Lecture notes: antibody contacts on a small S4 domain

The target is an S4 domain-containing protein from Spirochaetota; S4 domains are small folds that commonly bind RNA. The chemical problem is that the site is mixed. Greasy side chains lie close to lysines, an arginine and a pair of aspartates, so a binder must bury the first group without leaving the charges poorly matched. The binder is an antibody Fv, with a heavy chain (HC) and a light chain (LC), each numbered sequentially from its first residue.

Target sequence: MRIDKFLKISLIFKTRSSGDKLIDDNRVFINNKPTKSSSTVKIGDTILIITTDKKTTYQVKQILEKNVSKELAKTMYEIINEESNEF
Starting binder, the first parent sequence: VH: QVQLVQSGAEVKKPGASVKVSCKASGYTFRKYFMNWVRQAPGQGLEWMGWILAKVDYANYAQKVQGRVTMTADTSTSTAYMDLRSLRSDDTAVYYCARALSPKRPSTALVMAVWGQGTTVTVSS VL: DIVMTQTPLSLSVTPGQPASISCKSSQSLVDSDGNNYLYWYLQKPGQPPQLLIYEASKRFSGVPDRFSGSGSGTDFTLKISRVEAEDVGIYYCMQGLQGPVTFGQGTKVEIK

In silico complex, binder last:
Amino acid sequence: MRIDKFLKISLIFKTRSSGDKLIDDNRVFINNKPTKSSSTVKIGDTILIITTDKKTTYQVKQILEKNVSKELAKTMYEIINEESNEF
Amino acid sequence: QVQLVQSGAEVKKPGASVKVSCKASGYTFRKYFMNWVRQAPGQGLEWMGWILAKVDYANYAQKVQGRVTMTADTSTSTAYMDLRSLRSDDTAVYYCARALSPKRPSTALVMAVWGQGTTVTVSS
Amino acid sequence: DIVMTQTPLSLSVTPGQPASISCKSSQSLVDSDGNNYLYWYLQKPGQPPQLLIYEASKRFSGVPDRFSGSGSGTDFTLKISRVEAEDVGIYYCMQGLQGPVTFGQGTKVEIK
């Protein structure tokens, strides 16, 4: 699944454009490598997202494509690390 | 013009540490990946890792994981590579190298601009 | 890790003649964007490496047009149409698709 679609369906980002903006800014890494919106993810991959506030590492647990409820979206990943950035 | 100027040669004993600096000029320092690559005498090139100052994040080659720290000082536009617990097989020329472009993943790890190299000799 | 294998490891060329260097990767270097994450560097005697070719076939700024890259997937070639004295050095291929970034062993090019 494309990373931009995954981030949207999993509700890690509310909109696709929010995810694309961070990807274009080199703030999203798949298995510790820089990404583009068309980069693919698979089960077991790690996704690191770095915002101004924090660094969060997600592990892909399952990939769901259609009719994904808010409850099901949370099952697509597990947060395996989160570090707060200081201002 | 884009330029990377590295610190001078170092001679160290086994078990010591070395910190190599790489001062950048002529571009927006924090936006580009800075790679570190080493070359043992008569040997090929070995990638050690990269740092991206914009996000304060570094990624290291597994062979040196745990012994290396890469940092960046945006106020001085200087990248640093600190290698600890030195062994004789760490004897090499150490290069910093800036990525080709700041954005595209296909060019973000491509080493386009290289420093002059820093010779580190580890001997008893 | 992606293993990069260069052939030959050494090449002696008469000035003005062509040269060809092969680079093979242990897995495909084509990503979902269709690009090949394969790069060529030249290290002249006593100098740091310099970028020649990026994305398998694109010449970096200032690289003479006698240098050309070709290939896709796992098999790549660097060609020098007419070798000049300034082309002497060690040529490396590199992959930038997966961490760790890896280089070939190098090909030493000499003038005979």
């Amino acid at each position: 699944m494309r990373i931009d679609k995954f981030l949207k369906i999993s509700l890690i980002f509310k909109t696709r454009s929010s995810g694309d903006k961070l990807i274009d800014d080199n703030r999203v890494f798949i298995n510790n490598k820089p990404t583009k919106s068309s980069s693919t993810v698979k089960i077991g991959d790690t996704i690191l997202i770095i915002t101004t506030d924090k660094k969060t590492t997600y592990q892909v647990k399952q990939i769901l494509e259609k009719n994904v409820s808010k409850e099901l979206a949370k099952t697509m990943y597990e947060i395996i690390n989160e570090e707060s950035n200081e201002f | 013009q884009v330029q990377l100027v590295q610190s001078g040669a170092e001679v160290k004993k086994p078990g010591a540490s070395v910190k190599v600096s790489c001062k950048a000029s002529g571009y927006t320092f924090r936006k580009y990946f800075m790679n570190w690559v080493r070359q043992a005498p008569g040997q090929g090139l070995e990638w050690m890792g990269w740092i991206l100052a914009k996000v304060d994040y570094a990624n290291y080659a597994q062979k040196v994981q745990g012994r290396v720290t890469m940092t960046a000082d945006t106020s001085t536009s200087t990248a640093y590579m600190d290698l600890r617990s030195l062994r004789s097989d760490d004897t090499a020329v150490y290069y910093c190298a800036r990525a080709l472009s700041p954005k595209r993943p296909s060019t973000a790890l491509v080493m386009a601009v290289w420093g002059q190299g820093t010779t580190v000799t580890v001997s008893s | 890790d992606i293993v990069m294998t260069q052939t030959p490891l050494s090449l002696s060329v008469t000035p003005g003649q062509p040269a060809s260097i092969s680079c093979k990767s242990s897995q495909s270097l084509v990503d979902s964007d269709g690009n090949n994450y394969l790069y060529w560097y030249l290290q002249k005697p006593g100098q740091p490496p310099q970028l020649l070719i990026y994305e398998a076939s694109k010449r970096f700024s200032g690289v003479p047009d006698r240098f050309s890259g070709s290939g896709s997937g796992t098999d790549f070639t660097l060609k020098i149409s007419r070798v000049e004295a300034e082309d002497v050095g060690i040529y490396y291929c590199m992959q930038g698709l997966q961490g760790p970034v890896t280089f070939g062993q190098g090909t030493k090019v000499e003038i005979k």

On the target, F29, L48, I50 and K55 lie in strands, I23, D24 and D25 in a helix, and N26, R27, N32, K33, P34, T35, K36 and S38 in loops. All structures and binding changes below come from computation; none has been measured. The model does not place the starting binder confidently, so its contacts are unknown. Each variant is compared with the current parent sequence.

1. In this model, LC D31E appears to leave the binder no better or worse at binding the target. Residue 31 is in CDR-L1. In the variant, E31 forms a salt bridge with target K33; what D31 does beforehand is unclear. Both side chains are acidic, and glutamate is only slightly longer, which plausibly explains the level result. The parent sequence stays.

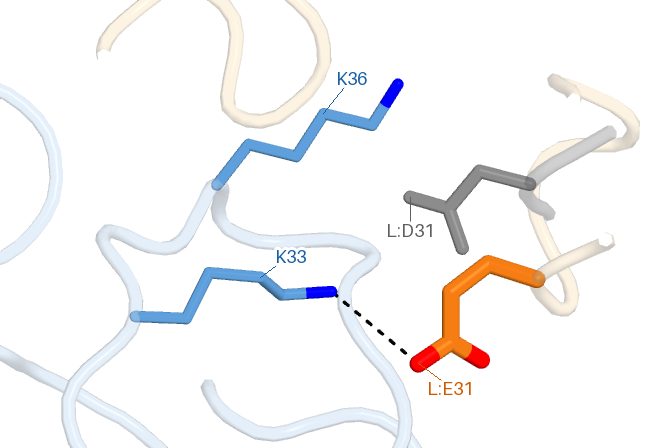
Close-up of LC D31E, with the old side chain in gray, the new one in orange and target residues K33 and K36 in blue. Throughout, dashed lines are the polar contacts of just the one model drawn; the text goes by what most predictions agree on, which may be fewer bonds.

2. Once the HC P105K variant is considered, binding of the binder to the target is expected to decrease relative to the parent sequence. Residue 105 is in CDR-H3. Neither proline nor lysine is placed with confidence, so contacts cannot explain the loss. One inference is that another positive charge suits a lysine-rich site poorly. The mutation is dropped.

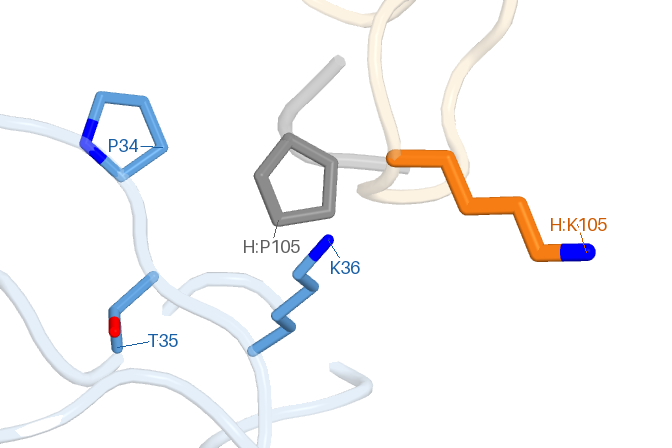
Close-up of HC P105K with target residues P34, T35 and K36.

3. Our model estimates that HC P102V, HC P105L and LC D33W together diminish binding. The first two replace CDR-H3 prolines with other greasy residues; the third swaps a CDR-L1 acid for a large aromatic. No reliable contacts are available before or after, and the three changes cannot be separated. Losing a negative charge near a lysine-rich surface may contribute. The parent sequence is unchanged.

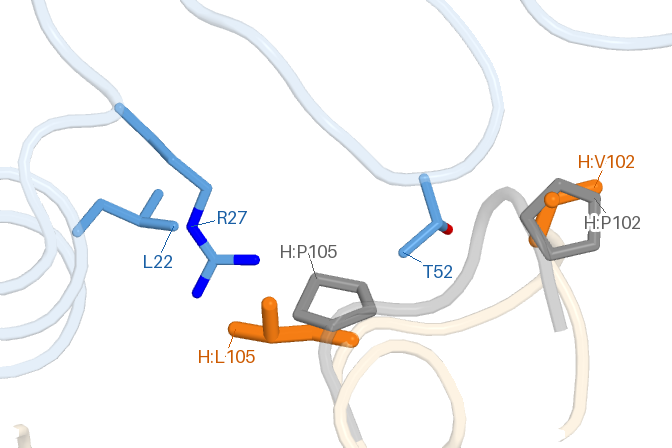
Close-up of HC P105L and HC P102V, the old binder laid onto the new pose, with target residues L22, R27 and T52.

4. In this model, LC S32T appears to leave the binder no better or worse at binding the target. Residue 32 is in CDR-L1, and its contacts are uncertain in both versions. Threonine keeps serine's hydroxyl and adds one methyl group, so a small effect is unsurprising. The parent sequence carries on with S32.

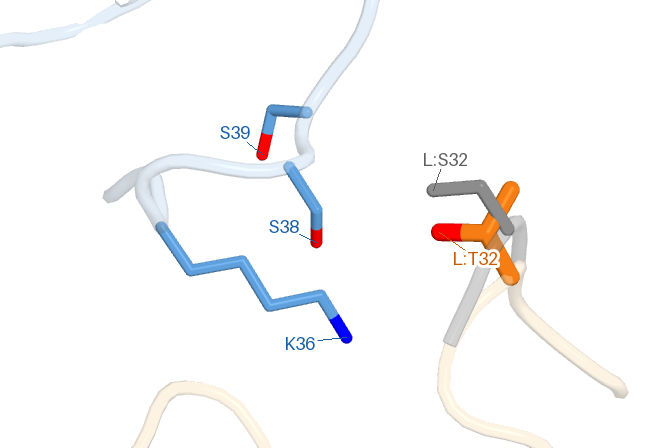
Close-up of LC S32T with target residues K36, S38 and S39.

5. Once the HC Y57M variant is considered, binding of the binder to the target is expected to decrease relative to the parent sequence. Residue 57 is in CDR-H2. Methionine is greasy but lacks tyrosine's aromatic ring, and that loss may matter here. The idea is tentative, because the model gives no dependable contacts for either residue. Y57 stays.

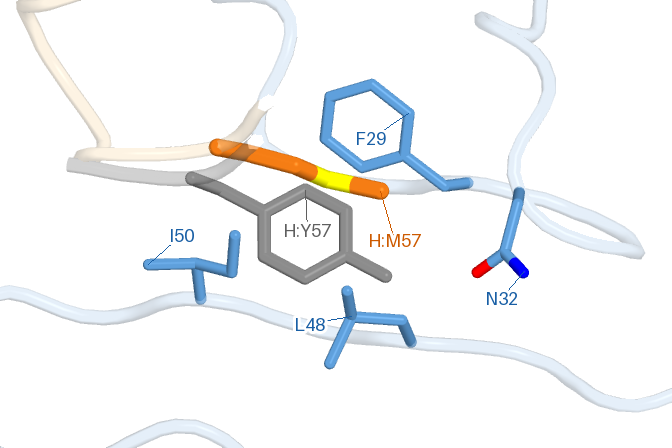
Close-up of HC Y57M with target residues F29, N32, L48 and I50.

6. Our model estimates that HC Y57H and LC L97R together boost binding. A clearer interface now appears: H57, in CDR-H2, packs against target L48 and I50, while R97, in CDR-L3, makes a hydrogen bond to K33 through its backbone, not its charged side chain. Histidine keeps an aromatic ring, which may suit the greasy pair, but neither mutation is tested alone. Both enter the new parent sequence.

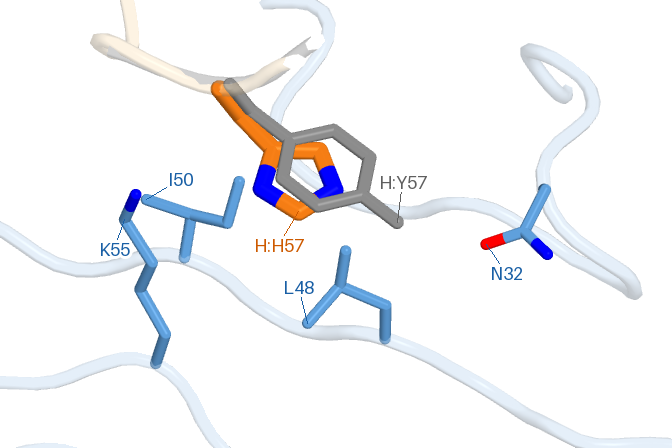
Close-up of HC Y57H with target residues N32, L48, I50 and K55.

7. In this model, HC A108G, LC D31E and LC D33E together appear to leave the binder worse at binding the target. In the parent, A108 in CDR-H3 lightly touches target P34, D31 forms a salt bridge with K33, and D33 sits near K36 with only slight contact. None of these is placed reliably in the variant. The acids keep their charge, so charge alone cannot account for the loss, and the contacts do not say which mutation is responsible. All three are dropped.

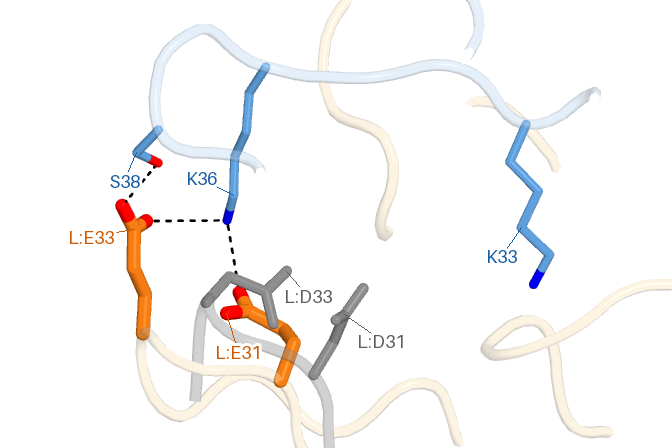
Close-up of LC D33E and LC D31E with target residues K33, K36 and S38.

8. Once the HC F33Y variant is considered, binding of the binder to the target is expected to increase relative to the parent sequence. Residue 33, in CDR-H1, packs against target F29 and P34 both before and after. Elsewhere, LC D33 gains a salt bridge with K36. Tyrosine keeps the ring and adds a polar hydroxyl, which may suit this mixed surface, although no hydrogen bond from it is seen. Y33 joins the parent sequence.

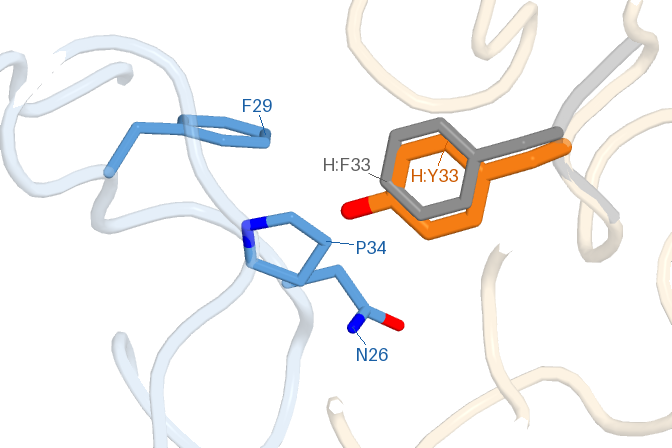
Close-up of HC F33Y with target residues N26, F29 and P34.

9. Our model estimates that HC Y33H and HC D56P together greatly diminish binding. In the parent, Y33 packs against target F29 and P34, and D56, in CDR-H2, hydrogen-bonds to K55 through its backbone. Neither contact can be read in the variant. Proline restricts the backbone, so it may disturb the stretch that D56 uses, but the share of each mutation is unknown. The parent sequence keeps Y33 and D56.

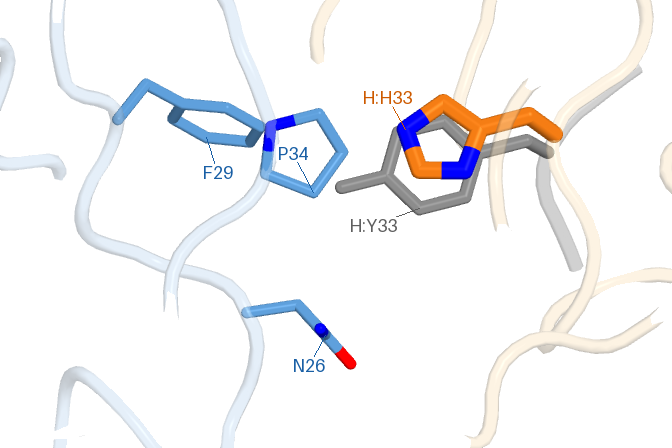
Close-up of HC Y33H with target residues N26, F29 and P34.

10. In this model, HC D56E and HC L109F together appear to leave the binder far worse at binding the target. Before the change, D56 makes its backbone hydrogen bond to target K55, and L109, in CDR-H3, packs against P34. Afterwards the model has no reliable position for either. Glutamate preserves the charge and phenylalanine stays greasy, so simple chemistry does not explain so large a loss. Both mutations are set aside.

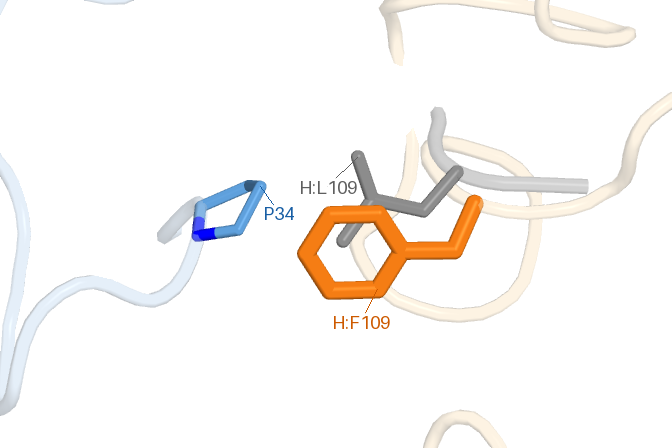
Close-up of HC L109F with target residue P34.

11. Once the variant with HC D56N, HC P102G and HC L109Y is considered, binding of the binder to the target is expected to decrease relative to the parent sequence. N56 keeps the backbone bond to target K55 and also packs against F87; Y109 still packs against P34. HC W50 gains contact with P34, and LC D31 a salt bridge with K36. At 102, in CDR-H3, the backbone hydrogen bond to N26 gives way to a light touch. Glycine's flexibility may weaken that contact, but the mutations are not separated. The parent sequence stands.

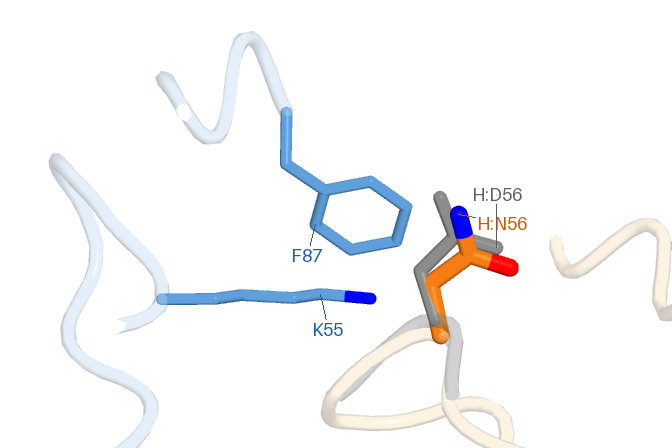
Close-up of HC D56N with target residues K55 and F87.

12. Our model estimates that HC K54R, HC H57N and HC P105Y together greatly diminish binding. In the parent, the K54 side chain hydrogen-bonds to the backbone of target D25, packs against that residue and forms a salt bridge with it. H57 covers L48 and I50, and P105 packs against P34, T35 and K36. None of this is resolved in the variant. Arginine retains the positive charge, whereas asparagine is polar and has no ring to cover the greasy pair, a possible part of the loss. The parent sequence is kept.

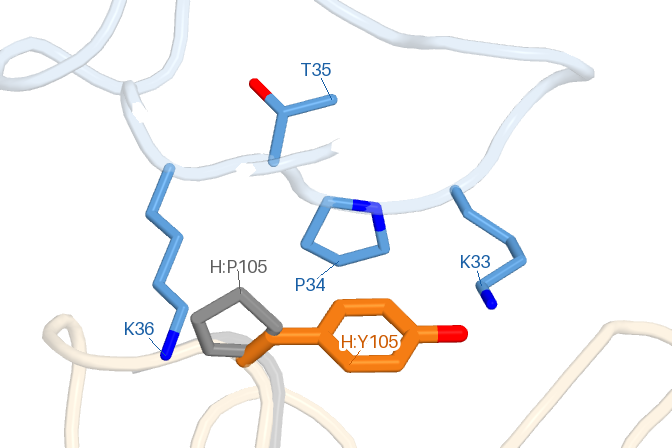
Close-up of HC P105Y, the variant laid onto the earlier design's pose, with target residues K33, P34, T35 and K36.

13. In this model, HC P102Y and HC L109F together appear to leave the binder worse at binding the target. Y102 retains the backbone hydrogen bond to target N26, and F109 packs against K33 as well as P34, where L109 reaches only P34. The visible contacts are therefore kept or extended, and they do not explain the predicted loss. Neither mutation is carried forward.

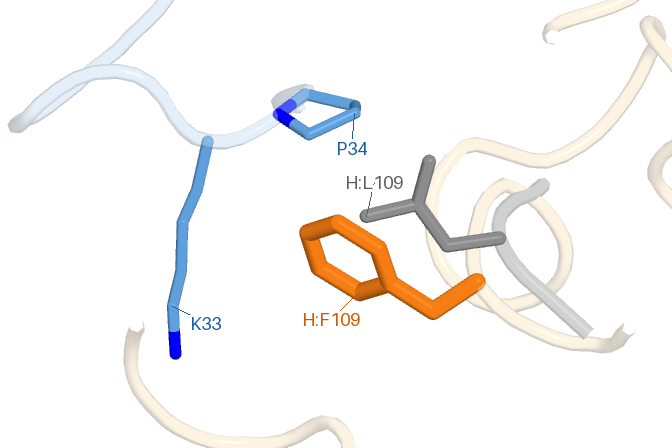
Close-up of HC L109F with target residues K33 and P34.

14. Once the variant with HC W50Y, HC L52S and HC K54E is considered, binding of the binder to the target is expected to decrease greatly relative to the parent sequence. All three residues are in CDR-H2: W50 packs against target F29, L52 against N26, and K54 pairs with D25. The variant shows none of these contacts reliably. Glutamate would put a negative charge near the negative D25, a likely source of repulsion, though the other two mutations may also contribute. All three are rejected.

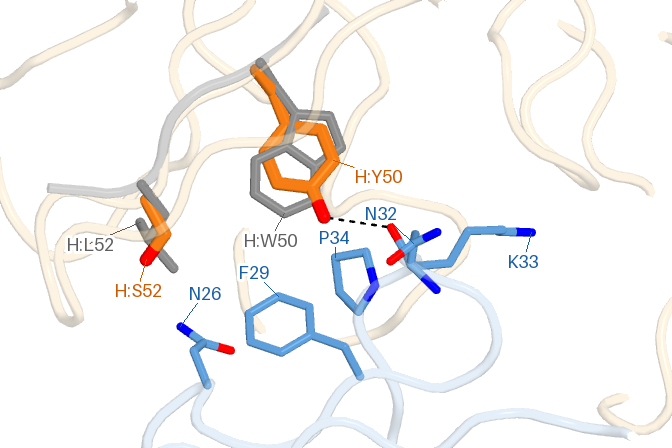
Close-up of HC W50Y and HC L52S with target residues N26, F29, N32, K33 and P34.

15. Our model estimates that HC H57F, HC R104P and HC P105G together boost binding. F57 still packs against target L48 and I50 and now reaches F29 and N32. In CDR-H3, P104 packs against D24 and K36, where R104 has no steady contact, while G105 only brushes N26, P34, T35 and K36. HC W50 also gains P34, and LC Y37 a hydrogen bond to K36. The greasier ring at 57 plausibly helps, but the gain belongs to the set. All three enter the parent sequence.

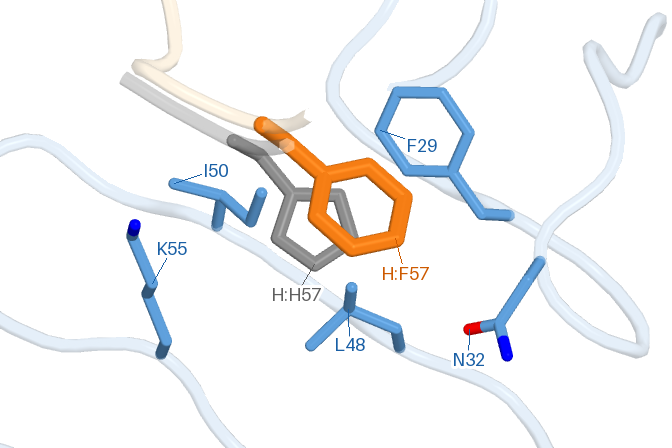
Close-up of HC H57F with target residues F29, N32, L48, I50 and K55.

16. In this model, HC L52N and HC F57H together appear to leave the binder far worse at binding the target. L52 packs against target N26, and F57 against F29, N32, L48 and I50; neither contact is reliable in the variant. Both mutations make CDR-H2 more polar, which may weaken its greasy packing, but this pair cannot show how the loss divides. The parent sequence retains L52 and F57.

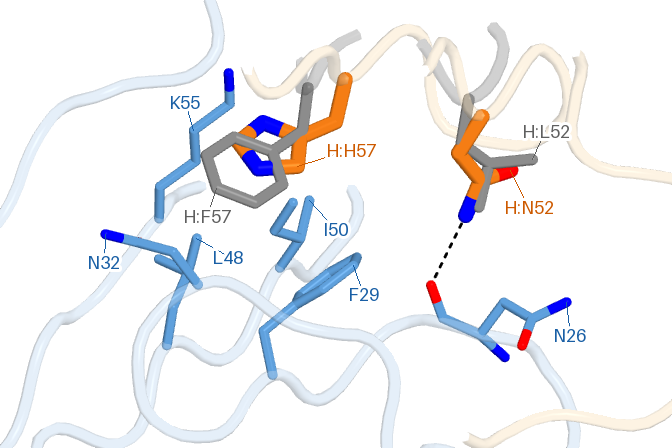
Close-up of HC F57H and HC L52N with target residues N26, F29, N32, L48, I50 and K55.

17. Once the HC A108N variant is considered, binding of the binder to the target is expected to stay level with the parent sequence. A108 packs against target P34; N108 touches P34 and N26 only lightly. On the light chain, D31 gains a salt bridge with K36 and S32 a hydrogen bond to S38, while D33 loses its salt bridge with K36. These exchanges may roughly cancel. A108 remains in the parent sequence.

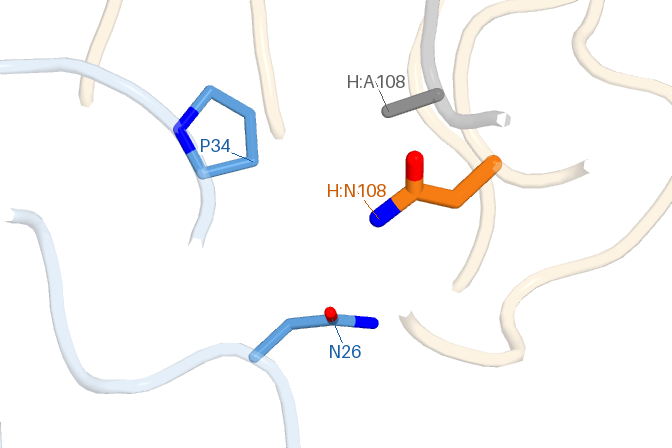
Close-up of HC A108N with target residues N26 and P34.

18. Our model estimates that HC L52N greatly diminishes binding. L52 packs against target N26, but N52 has no dependable placement. This single mutation is enough for a large predicted loss, so the role of F57H in the earlier pair remains open. Replacing a greasy side chain with a polar amide probably costs packing, though one contact with N26 seems a thin explanation for so large an effect. L52 stays.

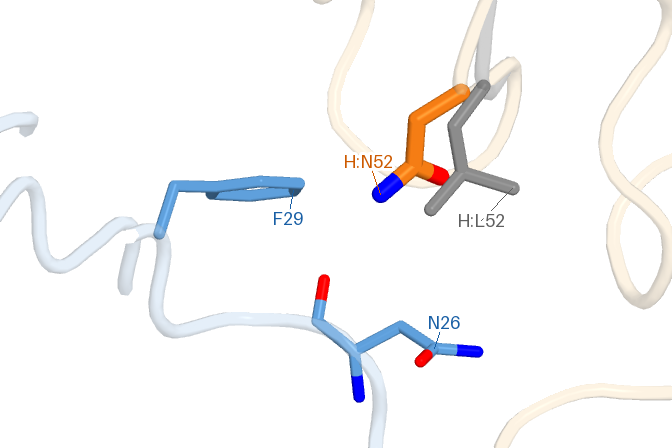
Close-up of HC L52N, the variant laid onto the earlier design's pose, with target residues N26 and F29.

The best design overall is the parent sequence set by HC H57F, HC R104P and HC P105G, which also carries HC F33Y and LC L97R. It is predicted to bind far better than the starting binder, and its modelled interface is moderately confident.

Final binder: VH: QVQLVQSGAEVKKPGASVKVSCKASGYTFRKYYMNWVRQAPGQGLEWMGWILAKVDFANYAQKVQGRVTMTADTSTSTAYMDLRSLRSDDTAVYYCARALSPKPGSTALVMAVWGQGTTVTVSS VL: DIVMTQTPLSLSVTPGQPASISCKSSQSLVDSDGNNYLYWYLQKPGQPPQLLIYEASKRFSGVPDRFSGSGSGTDFTLKISRVEAEDVGIYYCMQGRQGPVTFGQGTKVEIK

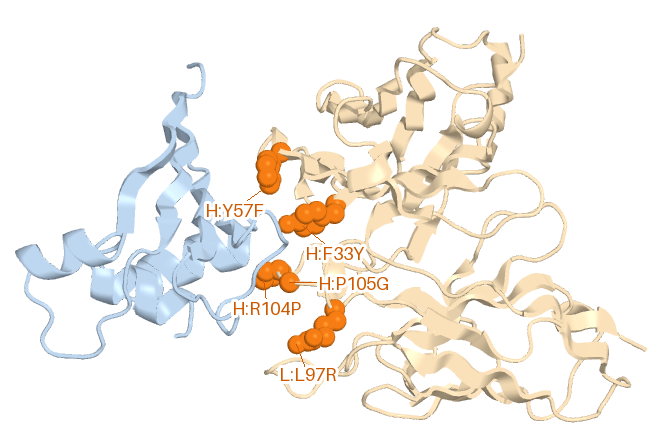
The whole final complex, with the target in pale blue, the binder in pale orange and the side chains that differ from the start as orange spheres.

What does this target want from a binder? The predictions favor a greasy, aromatic CDR-H2 and CDR-H1 over F29, P34, L48 and I50. At HC 57 they favor an aromatic ring, with phenylalanine in the best design; methionine loses alone, and asparagine loses in company. At HC 33, tyrosine is preferred to phenylalanine in a direct test. HC L52 should stay greasy, since asparagine alone is very costly. HC W50 covers F29 and P34, and its replacement by tyrosine is seen only within a losing set.

For charge, the predictions favor lysine at HC 54, facing D25; arginine and glutamate there both appear only in losing combinations. An acid at LC 33 suits K36, and LC Y37 adds a hydrogen bond to the same lysine. LC 31 accepts either acid when tested alone in the starting binder. HC D56 contacts K55 through its backbone, and every set that changes it loses, so it is safer left alone.

In CDR-H3, P102, which bonds to N26 through its backbone, and L109, which packs against P34, are also best kept, though their replacements are never tested singly. Proline at 104 and glycine at 105 arrive together with F57, so their separate value is unknown; lysine at 105 is disfavored on its own. Position 108 tolerates alanine or asparagine. Above all, the predictions advise against polar residues at HC 52 and against negative charge facing D25, the latter with more doubt because it is tested only in company.